Mutating a minibinder against a bacterial type 1 glutamine amidotransferase

The starting design was a helical minibinder of 77 residues that lay with its third and fourth helices against a mostly helical patch of its target, a bacterial type 1 glutamine amidotransferase. Nothing was measured at the bench; all structures and outcomes described here were computed predictions.

Target sequence: MKLLVLQHTPWAGPGRLLLEAFATHRIDCDLVKVWQDWIPDFNGYGGIILLGGAPNVEQEEKYPFLVEEKRFIKRAIDADKPILGFCLGHQLLASVLGAQVGPNFKPSIGFVQGHVTHDGREHPAFRNLGKTMPMFKWHSQTVLEPLPKHFSLLATSEQCQVEAFSLEQRPHILGLQFDNHVAVFEDISLWLEQDGQWLASFRSLVVRPADLLAEAHRLRTKISGDFQQFFSDYLRLIS

Starting binder sequence: MVEKVKKDFAKIKKLLEKGNFDKGIKKLKKVVRESKNEILIESLNLLDLLDESEAVLFVNVLSVEYIILAKQEEEEQ

Predicted complex (target, then binder):
């Protein structure tokens, strides 16, 4: 199986846990840097992964690639292609599907406890996970409620109402607001370094970088296990 | 102050890149302790859990934390 992976920001590529899952499952991928490359046709790919990044979904003037990417996502949805979105990718997917995206009630940065809903426990990618799970968060925008009728809410947290969604009867179209594919010491260190100005723009210390890294070190086995289980089940779903 | 912090951390990073790990960590601890910021000094405790590759990454993270804390102190005054 070959996957198409869309990257929106130079430092926000596929995380270590995602690359490990690709190696474990012998997944080949084409990584597209959408700010500099054209997005290829999705025919011949088993699925599409939309990564996170710095843009907000409405910033088409600042990031012109968002116009073409939204058209691509719409065509892929209409062709019933598997799509997995993370963070910005989750928001882009939701927006194309008719959901509203806007500011969260506060920035969500660091680790939070996620809660898998009843619909989430029925979803093939979530059913082998616990009812709660650690979620690595790095966002100030969110998919806003109310969700369109054809959305299924799969997970929530106290910091973000829509942590995960899929489409009714189309579980292969899946969005996650949290970034567990990068939730390891090495990738979090890179994000702390590269996104330091964004972190500094808040009026108070939203997260203490050393505490975040200590928590990533402590949670490594749990998050790695959860992500590998999730992604293995998602691959089985879309195979 | 922010420029001096950036300069100090650039020197530390250069030492670590050249393989002078012990010298780089010694300089890091000196720079951080000279800040007199208890939050930043406490962050040094994480070094005890880290291997050399992790410690190199942590130097960059400490520079971010230092700059954030320094900017917050300036804004409060």
């Amino acid at each position: 199986m070959k996957l198409l992976v869309l990257q929106h920001t130079p430092w926000a590529g596929p995380g270590r846990l995602l690359l490990e899952a690709f190696a474990t499952h012998r997944i080949d991928c084409d990584l597209v840097k959408v700010w500099q490359d054209w997005i290829p046709d999705f025919n011949g790919y088993g699925g599409i992964i939309l990564l996170g990044g710095a843009p907000n979904v409405e910033q088409e003037e600042k990031y012109p690639f968002l116009v073409e990417e939204k058209r691509f996502i719409k065509r892929a949805i209409d062709a019933d292609k598997p799509i997995l979105g993370f963070c910005l990718g989750h928001q882009l997917l939701a927006s194309v599907l008719g959901a509203q995206v806007g500011p969260n009630f506060k920035p969500s940065i660091g680790f939070v406890q996620g809660h898998v809903t009843h619909d989430g426990r029925e979803h093939p990618a979530f059913r082998n996970l616990g009812k709660t799970m650690p979620m690595f968060k790095w966002h100030s925008q969110t998919v806003l409620e109310p969700l369109p009728k054809h959305f299924s809410l799969l997970a929530t947290s106290e910091q973000c109402q829509v942590e995960a969604f899929s489409l009714e009867q189309r579980p292969h179209i899946l969005g996650l607001q949290f970034d567990n594919h990068v939730a390891v010491f090495e990738d979090i260190s890179l994000w702390l370094e590269q996104d330091g100005q964004w972190l500094a723009s808040f009026r108070s210390l939203v997260v203490r970088p050393a505490d975040l890294l200590a928590e990533a070190h402590r949670l490594r086995t749990k998050i790695s296990g959860d992500f590998q289980q999730f992604f293995s089940d998602y691959l089985r779903l879309i195979s | 102050m922010v420029e001096k912090v950036k300069k100090d951390f650039a020197k530390i990073k250069k030492l670590l890149e050249k393989g002078n790990f012990d010298k780089g960590i010694k300089k890091l601890k000196k720079v951080v302790r000279e800040s007199k910021n208890e939050i930043l000094i406490e962050s040094l405790n994480l070094l005890d859990l880290l291997d050399e590759s992790e410690a190199v990454l942590f130097v960059n993270v400490l520079s971010v934390e230092y700059i954030i804390l320094a900017k917050q102190e300036e804004e409060e005054q």

The binder's fourth helix supplied most of the contact. Its L57, F58 and V61 covered a surface that included target F185, S189, L192, P209 and L213, while I68 and Q72 reached toward target A200 and S204. Alongside, binder L46 rested on target A214, and I39, E42, S43 and E65 of the binder gathered around target R208. Each round introduced two mutations into the running best, initially this design. Below, residues belong to the binder unless marked as the target's.

Round 1 combined L16I and I39T. L16, in the first helix, had no lasting contact with the target, while I39, in the third, lay against target R208 and hydrogen bonded to it through the backbone. The pair was predicted to improve binding and became the running best. T39 kept both interactions, I16 stayed off the interface, and the backbone of L49 gained a hydrogen bond to target H217. E54 no longer sat close to the like charge of target E186, though N60 lost its hydrogen bond to target E193. A small shift in seating may have helped, but neither mutation could be credited alone.

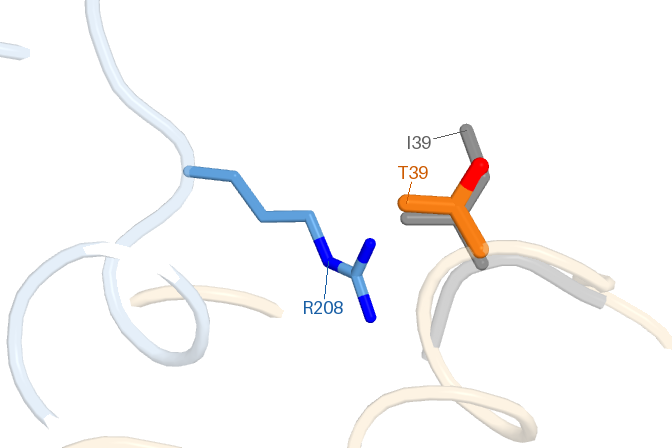
I39T beside target R208, with the old side chain in gray, the new one in orange and the target in blue. Each close-up shows one of several predicted models, with close polar atoms joined by dashes; the text counts only contacts that most of the models share.

Round 2 made E54D and L57Q in the fourth helix. Both original residues touched target F185, and L57 also met target E186 and S189. The variant underperformed badly in silico and was dropped. D54 put its negative charge near target E186, and Q57 lost contact with that residue. Charge repulsion and a more polar covering for the target's phenylalanine were both plausible costs.

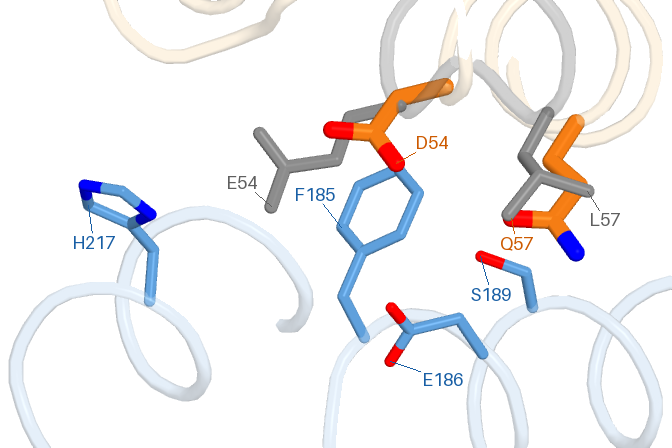
L57Q and E54D with target F185, E186, S189 and H217.

In round 3, S43T changed a serine that hydrogen bonded to target R208, and L50K changed a loop leucine resting on target F185. By the model, this design was far less likely to bind. It could not be placed reliably on the target, so there were no new contacts to read. A charge beside the aromatic ring, or an extra methyl group at position 43, may have fitted poorly.

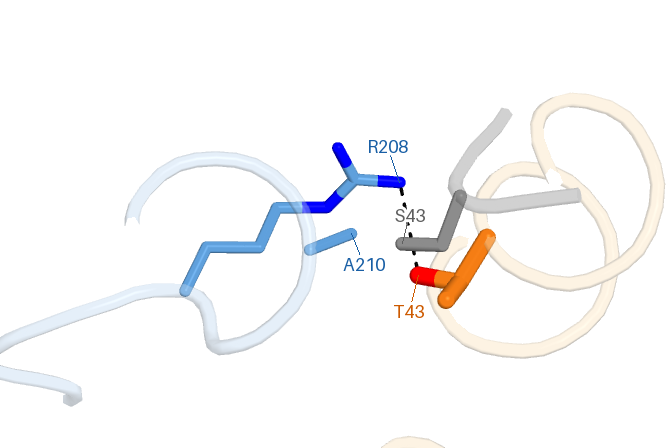
S43T with target R208 and A210.

Round 4 paired L50I, at the same contact with target F185, with E65D. E65 formed a salt bridge with target R208, lay against target P209 and hydrogen bonded to the backbone of target A210. The mutations were predicted to impair binding severely. I50 still touched the phenylalanine, but D65 kept only the proline contact, and E42 also lost its salt bridge to target R208. Aspartate has the charge of glutamate with one carbon less, so reach may have mattered here.

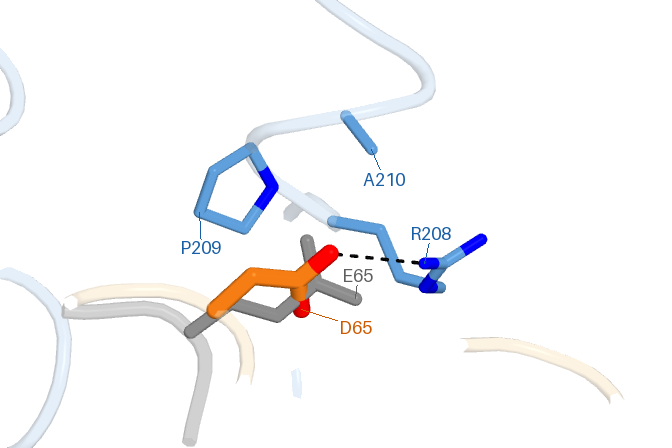
E65D with target R208, P209 and A210.

Round 5 tried V64H and E75R. V64 only grazed target L192, E193 and G196, and E75 had no regular partner on the target. The running best outperformed this variant by a wide margin in silico. H64 settled against target E193 and R75 stayed free, while T39, S43 and L49 lost their hydrogen bonds to the target. The larger histidine may have nudged the binder out of position.

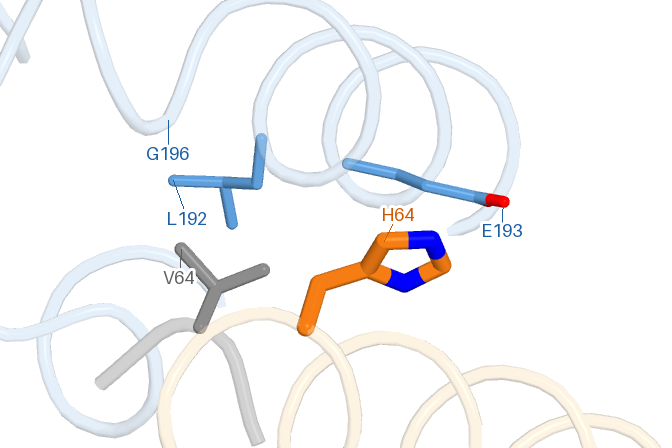
V64H with target L192, E193 and G196.

Round 6 introduced aromatic rings through L46W and Q72F. L46 sat against target L213 and A214, and Q72 against target S204. Predicted binding fell sharply. F72 added contact with target L205, but W46 lost target L213, and the hydrogen bond from L49 to target H217 disappeared. Tryptophan was perhaps too bulky to sit where leucine had.

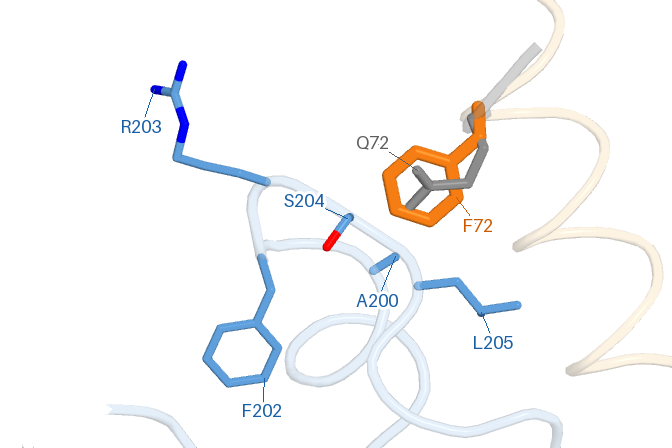
Q72F with target A200, F202, R203, S204 and L205.

Round 7 combined L50K with E65R, replacing the leucine on target F185 and the glutamate paired with target R208. The model rated the result far less likely to bind and found no dependable arrangement for the complex. An arginine facing the target's arginine would be expected to repel it, although L50K could also have been responsible.

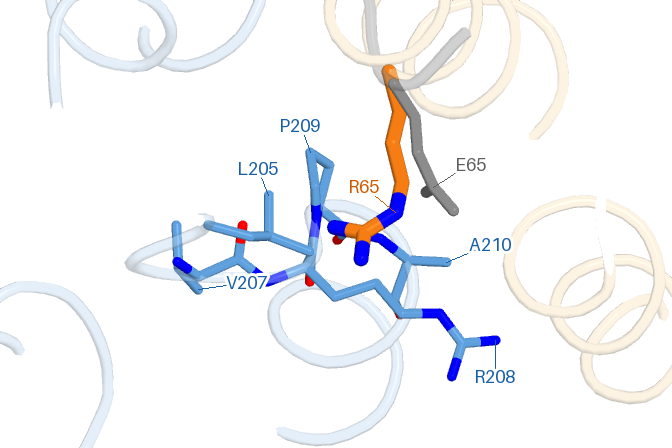
E65R, laid onto the earlier design's pose, with target L205, V207, R208, P209 and A210.

In round 8, E65V replaced the glutamate lying along target R208, P209 and A210, and K71Y replaced a lysine that brushed target A200. This pair underperformed heavily in silico. V65 touched only the proline, Y71 found no stable partner, and T39, E42 and S43 lost their polar links to target R208. As with aspartate, a short side chain seemed a poor fit at position 65, and valine also offered no polar tip.

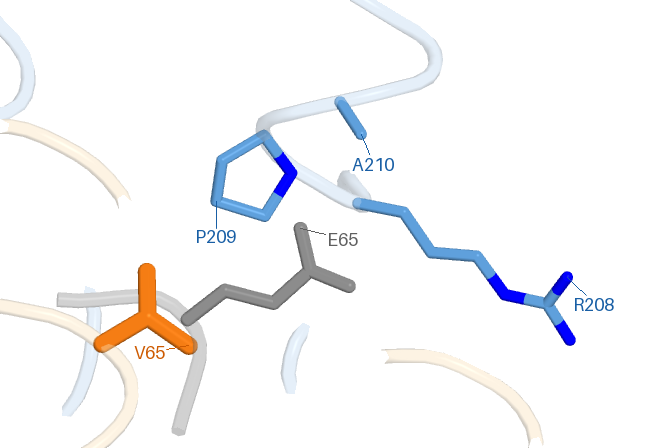
E65V with target R208, P209 and A210.

Round 9 brought L50Y and Q72E to the positions touching target F185 and S204, respectively. Together they were predicted to impair binding greatly. Y50 kept the phenylalanine contact, reached target H217 and hydrogen bonded to the backbone of target A214, while E72 bonded to the backbone of target L205. Meanwhile, L46 lost target L213 and T39 lost its hydrogen bond. The contacts did not explain so large a drop, a reminder that added interactions need not make a better design.

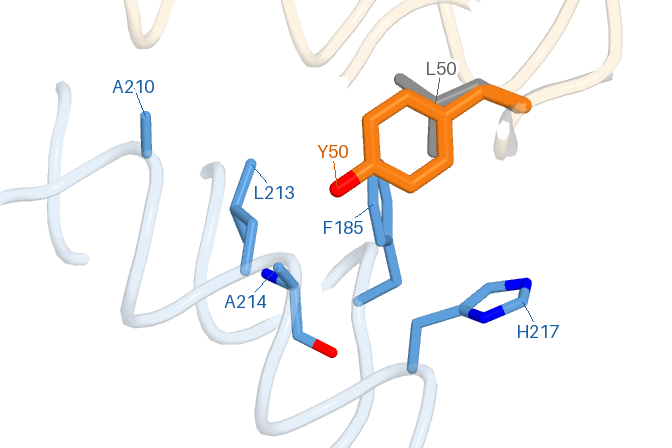
L50Y with target F185, A210, L213, A214 and H217.

Round 10 tested S43F and Q72K, replacing the serine bonded to target R208 and the glutamine on target S204. Binding became much less likely, by the model, and no trustworthy placement emerged. Taken with the earlier threonine variant, this suggested little room at position 43, though each had been accompanied by another mutation.

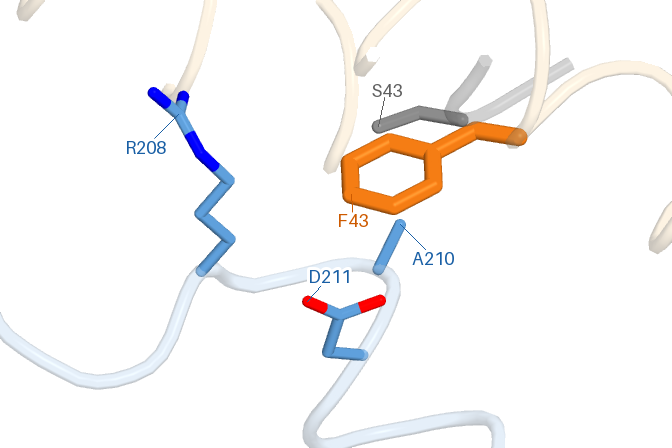
S43F with target R208, A210 and D211.

Round 11 made V61A and E65K. V61 sat in the middle of the interface among target S189, L192, P209 and L213, close to where E65 paired with target R208. The variant fell far short of the running best in silico, and its position on the target was uncertain. Alanine probably left a hollow in the central packing, while lysine would have brought a positive charge toward the arginine.

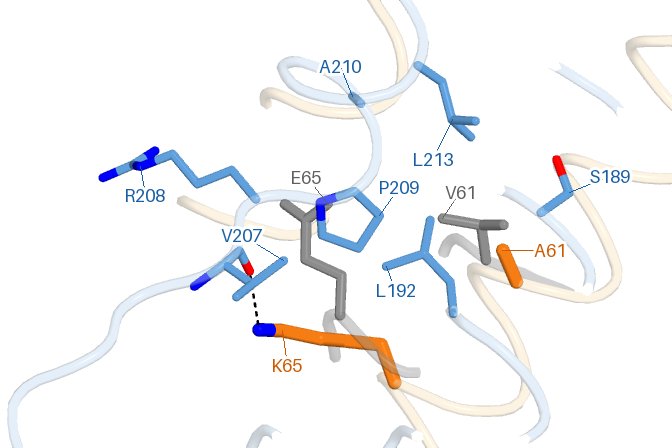
V61A and E65K with target residues including S189, L192, R208, P209 and L213.

Round 12 moved along the fourth helix with I68A and K71F. I68 rested on target A200, which K71 touched only lightly. A large loss of binding was predicted, again without a reliable model of the complex. Trimming the isoleucine may have removed hydrophobic support from this end of the helix, but the effect of the phenylalanine could not be separated out.

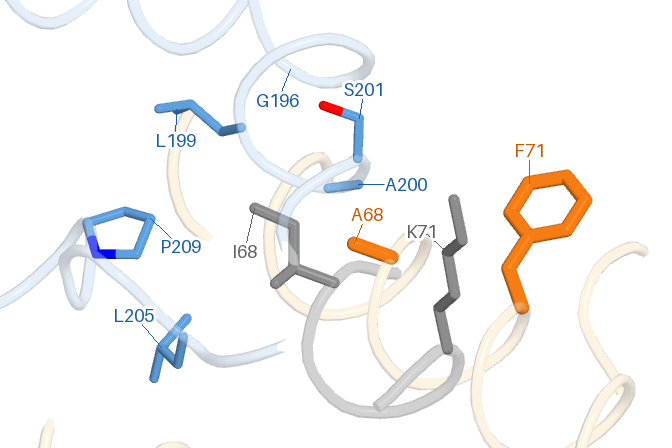
I68A and K71F, laid onto the earlier design's pose, with target residues including G196, L199, A200 and L205.

In round 13, F58L changed the ring lying on target A210 and L213, and L69Y changed a leucine that skimmed target L205. The model judged this design far less likely to bind. L58 made only glancing contact with target L213, and Y69 made none that lasted. Leucine, though hydrophobic, apparently could not fill the space the ring had occupied.

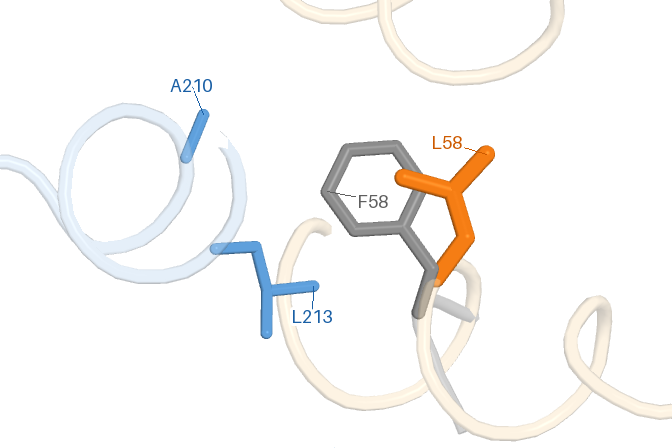
F58L with target A210 and L213.

Round 14 combined L50Y, at the contact with target F185, and V61L, at the central site among target S189, L192, P209 and L213. It underperformed severely in silico, with no well-defined binding position. Leucine may have overfilled a site that alanine had underfilled, although L50Y had already appeared in a much poorer variant. The design from round 1 remained the running best.

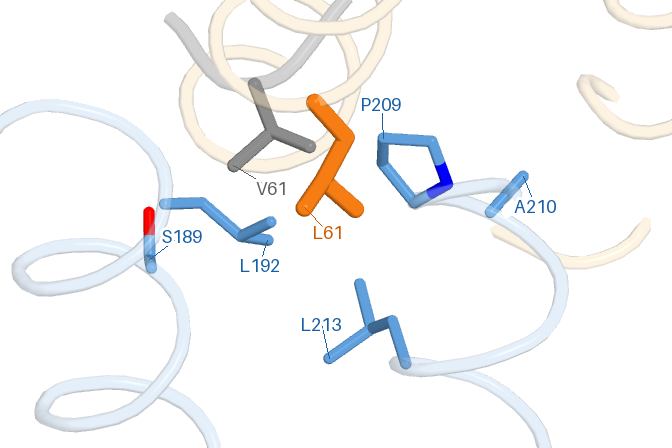
V61L with target S189, L192, P209, A210 and L213.

Round 15 tried I12A and E54Q. I12, in the first helix, had no persistent target contact, and E54 lay against target F185. The pair outperformed the running best in silico, and both mutations were carried forward. A12 stayed off the interface and Q54 kept the same packing, so the contacts offered no direct explanation. Glutamine preserves the length of glutamate without its charge, which may have suited a position near target E186, but an effect of I12A on the binder's fold was also possible.

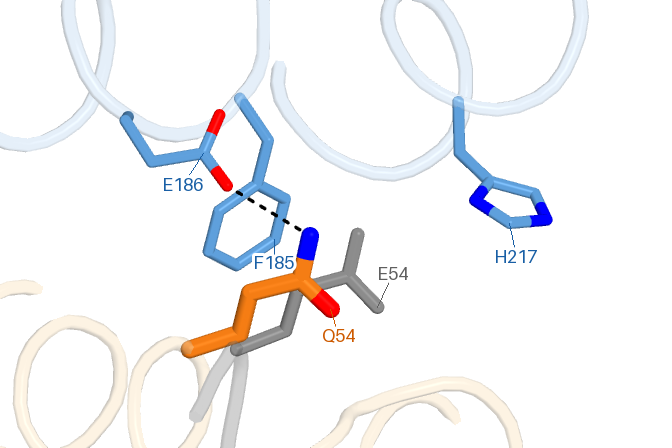
E54Q with target F185, E186 and H217.

Round 16 made E42M and K71V. E42 formed a salt bridge with target R208, and in the new running best K71 lay against target A200 and hydrogen bonded to its backbone. The mutations were predicted to impair binding and were not kept. M42 and V71 only grazed those partners. The likely cost was the exchange of polar interactions for side chains that added little packing.

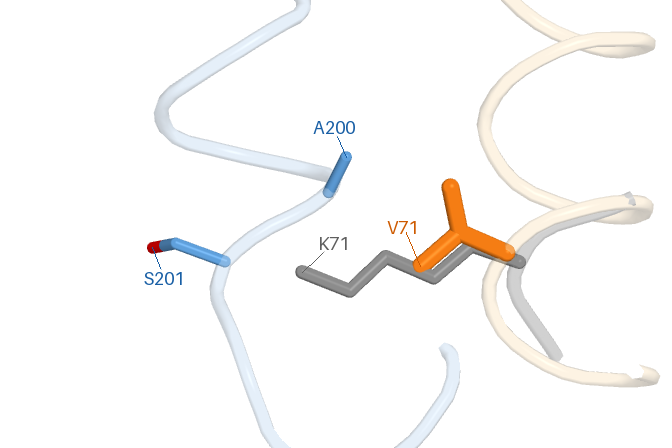
K71V with target A200 and S201.

Round 17 paired S53E with E65Q. S53, near the start of the fourth helix, had no consistent target contact, while E65 still engaged target R208, P209 and A210. By the model, this variant was more likely to bind, and it became the running best. E53 formed a new salt bridge with target R16, despite lying near the negative charge of target E186. Q65 kept only the proline contact, and T39, E42 and S43 lost their polar links to target R208, but L46, V64 and I68 gained packing on target A210, E193 and G196, respectively. The new bridge and packing may have outweighed those losses, with glutamine retaining the length that aspartate and valine lacked.

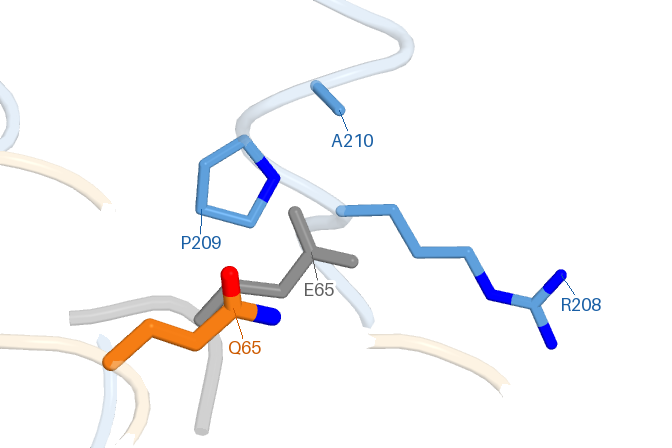
E65Q with target R208, P209 and A210.

Round 18 tested E53L and L57A, replacing the glutamate paired with target R16 and the leucine lying on target E186 and S189. The variant underperformed by a large margin in silico and was set aside. L53 made no lasting contact, A57 scarcely reached target S189, and D51 came near the like charge of target E186. Losing the salt bridge and thinning the packing could both have contributed.

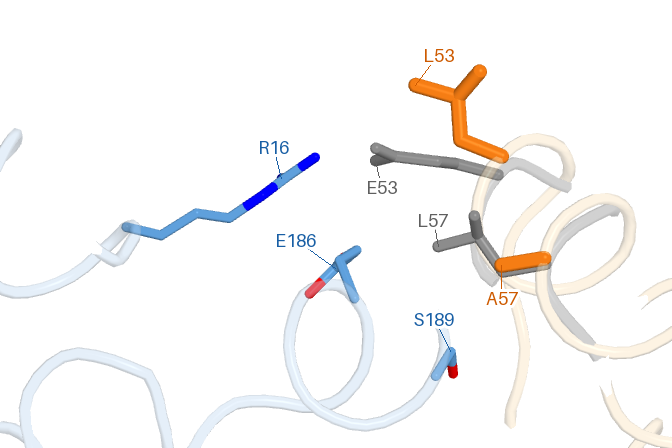
L57A and E53L with target R16, E186 and S189.

The best design overall came from round 17 and carried I12A, L16I, I39T, S53E, E54Q and E65Q. It far outperformed the starting design in silico, and its interface was predicted with confidence.

Final binder sequence: MVEKVKKDFAKAKKLIEKGNFDKGIKKLKKVVRESKNETLIESLNLLDLLDEEQAVLFVNVLSVQYIILAKQEEEEQ

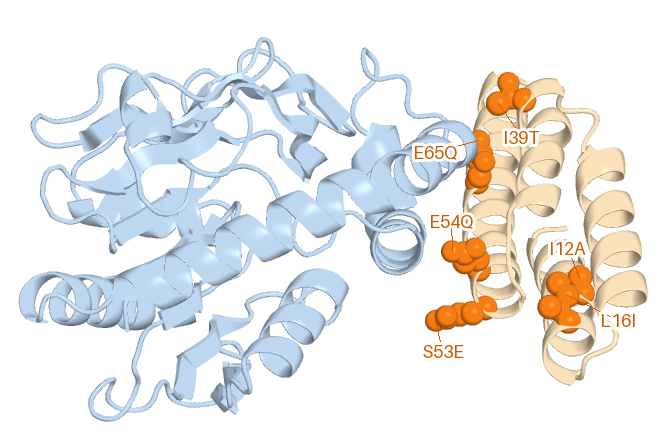
The whole final complex, with the target in pale blue, the binder in pale orange and the side chains that differ from the start as orange spheres.

For this target, the predictions favored a closely fitted hydrophobic core: L46 on target A210 and A214, L50 on target F185, L57 on target E186 and S189, F58 on target A210 and L213, and V61 among target L192, P209 and L213, with V64 and I68 continuing along the helix. Around that core, they favored a glutamate at 53 facing target R16, a neutral glutamine at 54, which hydrogen bonded to target E186 in the final model, and a glutamine or glutamate at 65 against target P209. The polar network around target R208 could be given up when other contacts were gained.

Because mutations came in pairs, each preference remained an inference. With that caution, the predictions argued against shrinking positions 57, 58, 61 or 68, adding bulk at 43, 46, 61 or 64, replacing the leucine at 50, placing aspartate at 54, or putting a short or positively charged side chain at 65.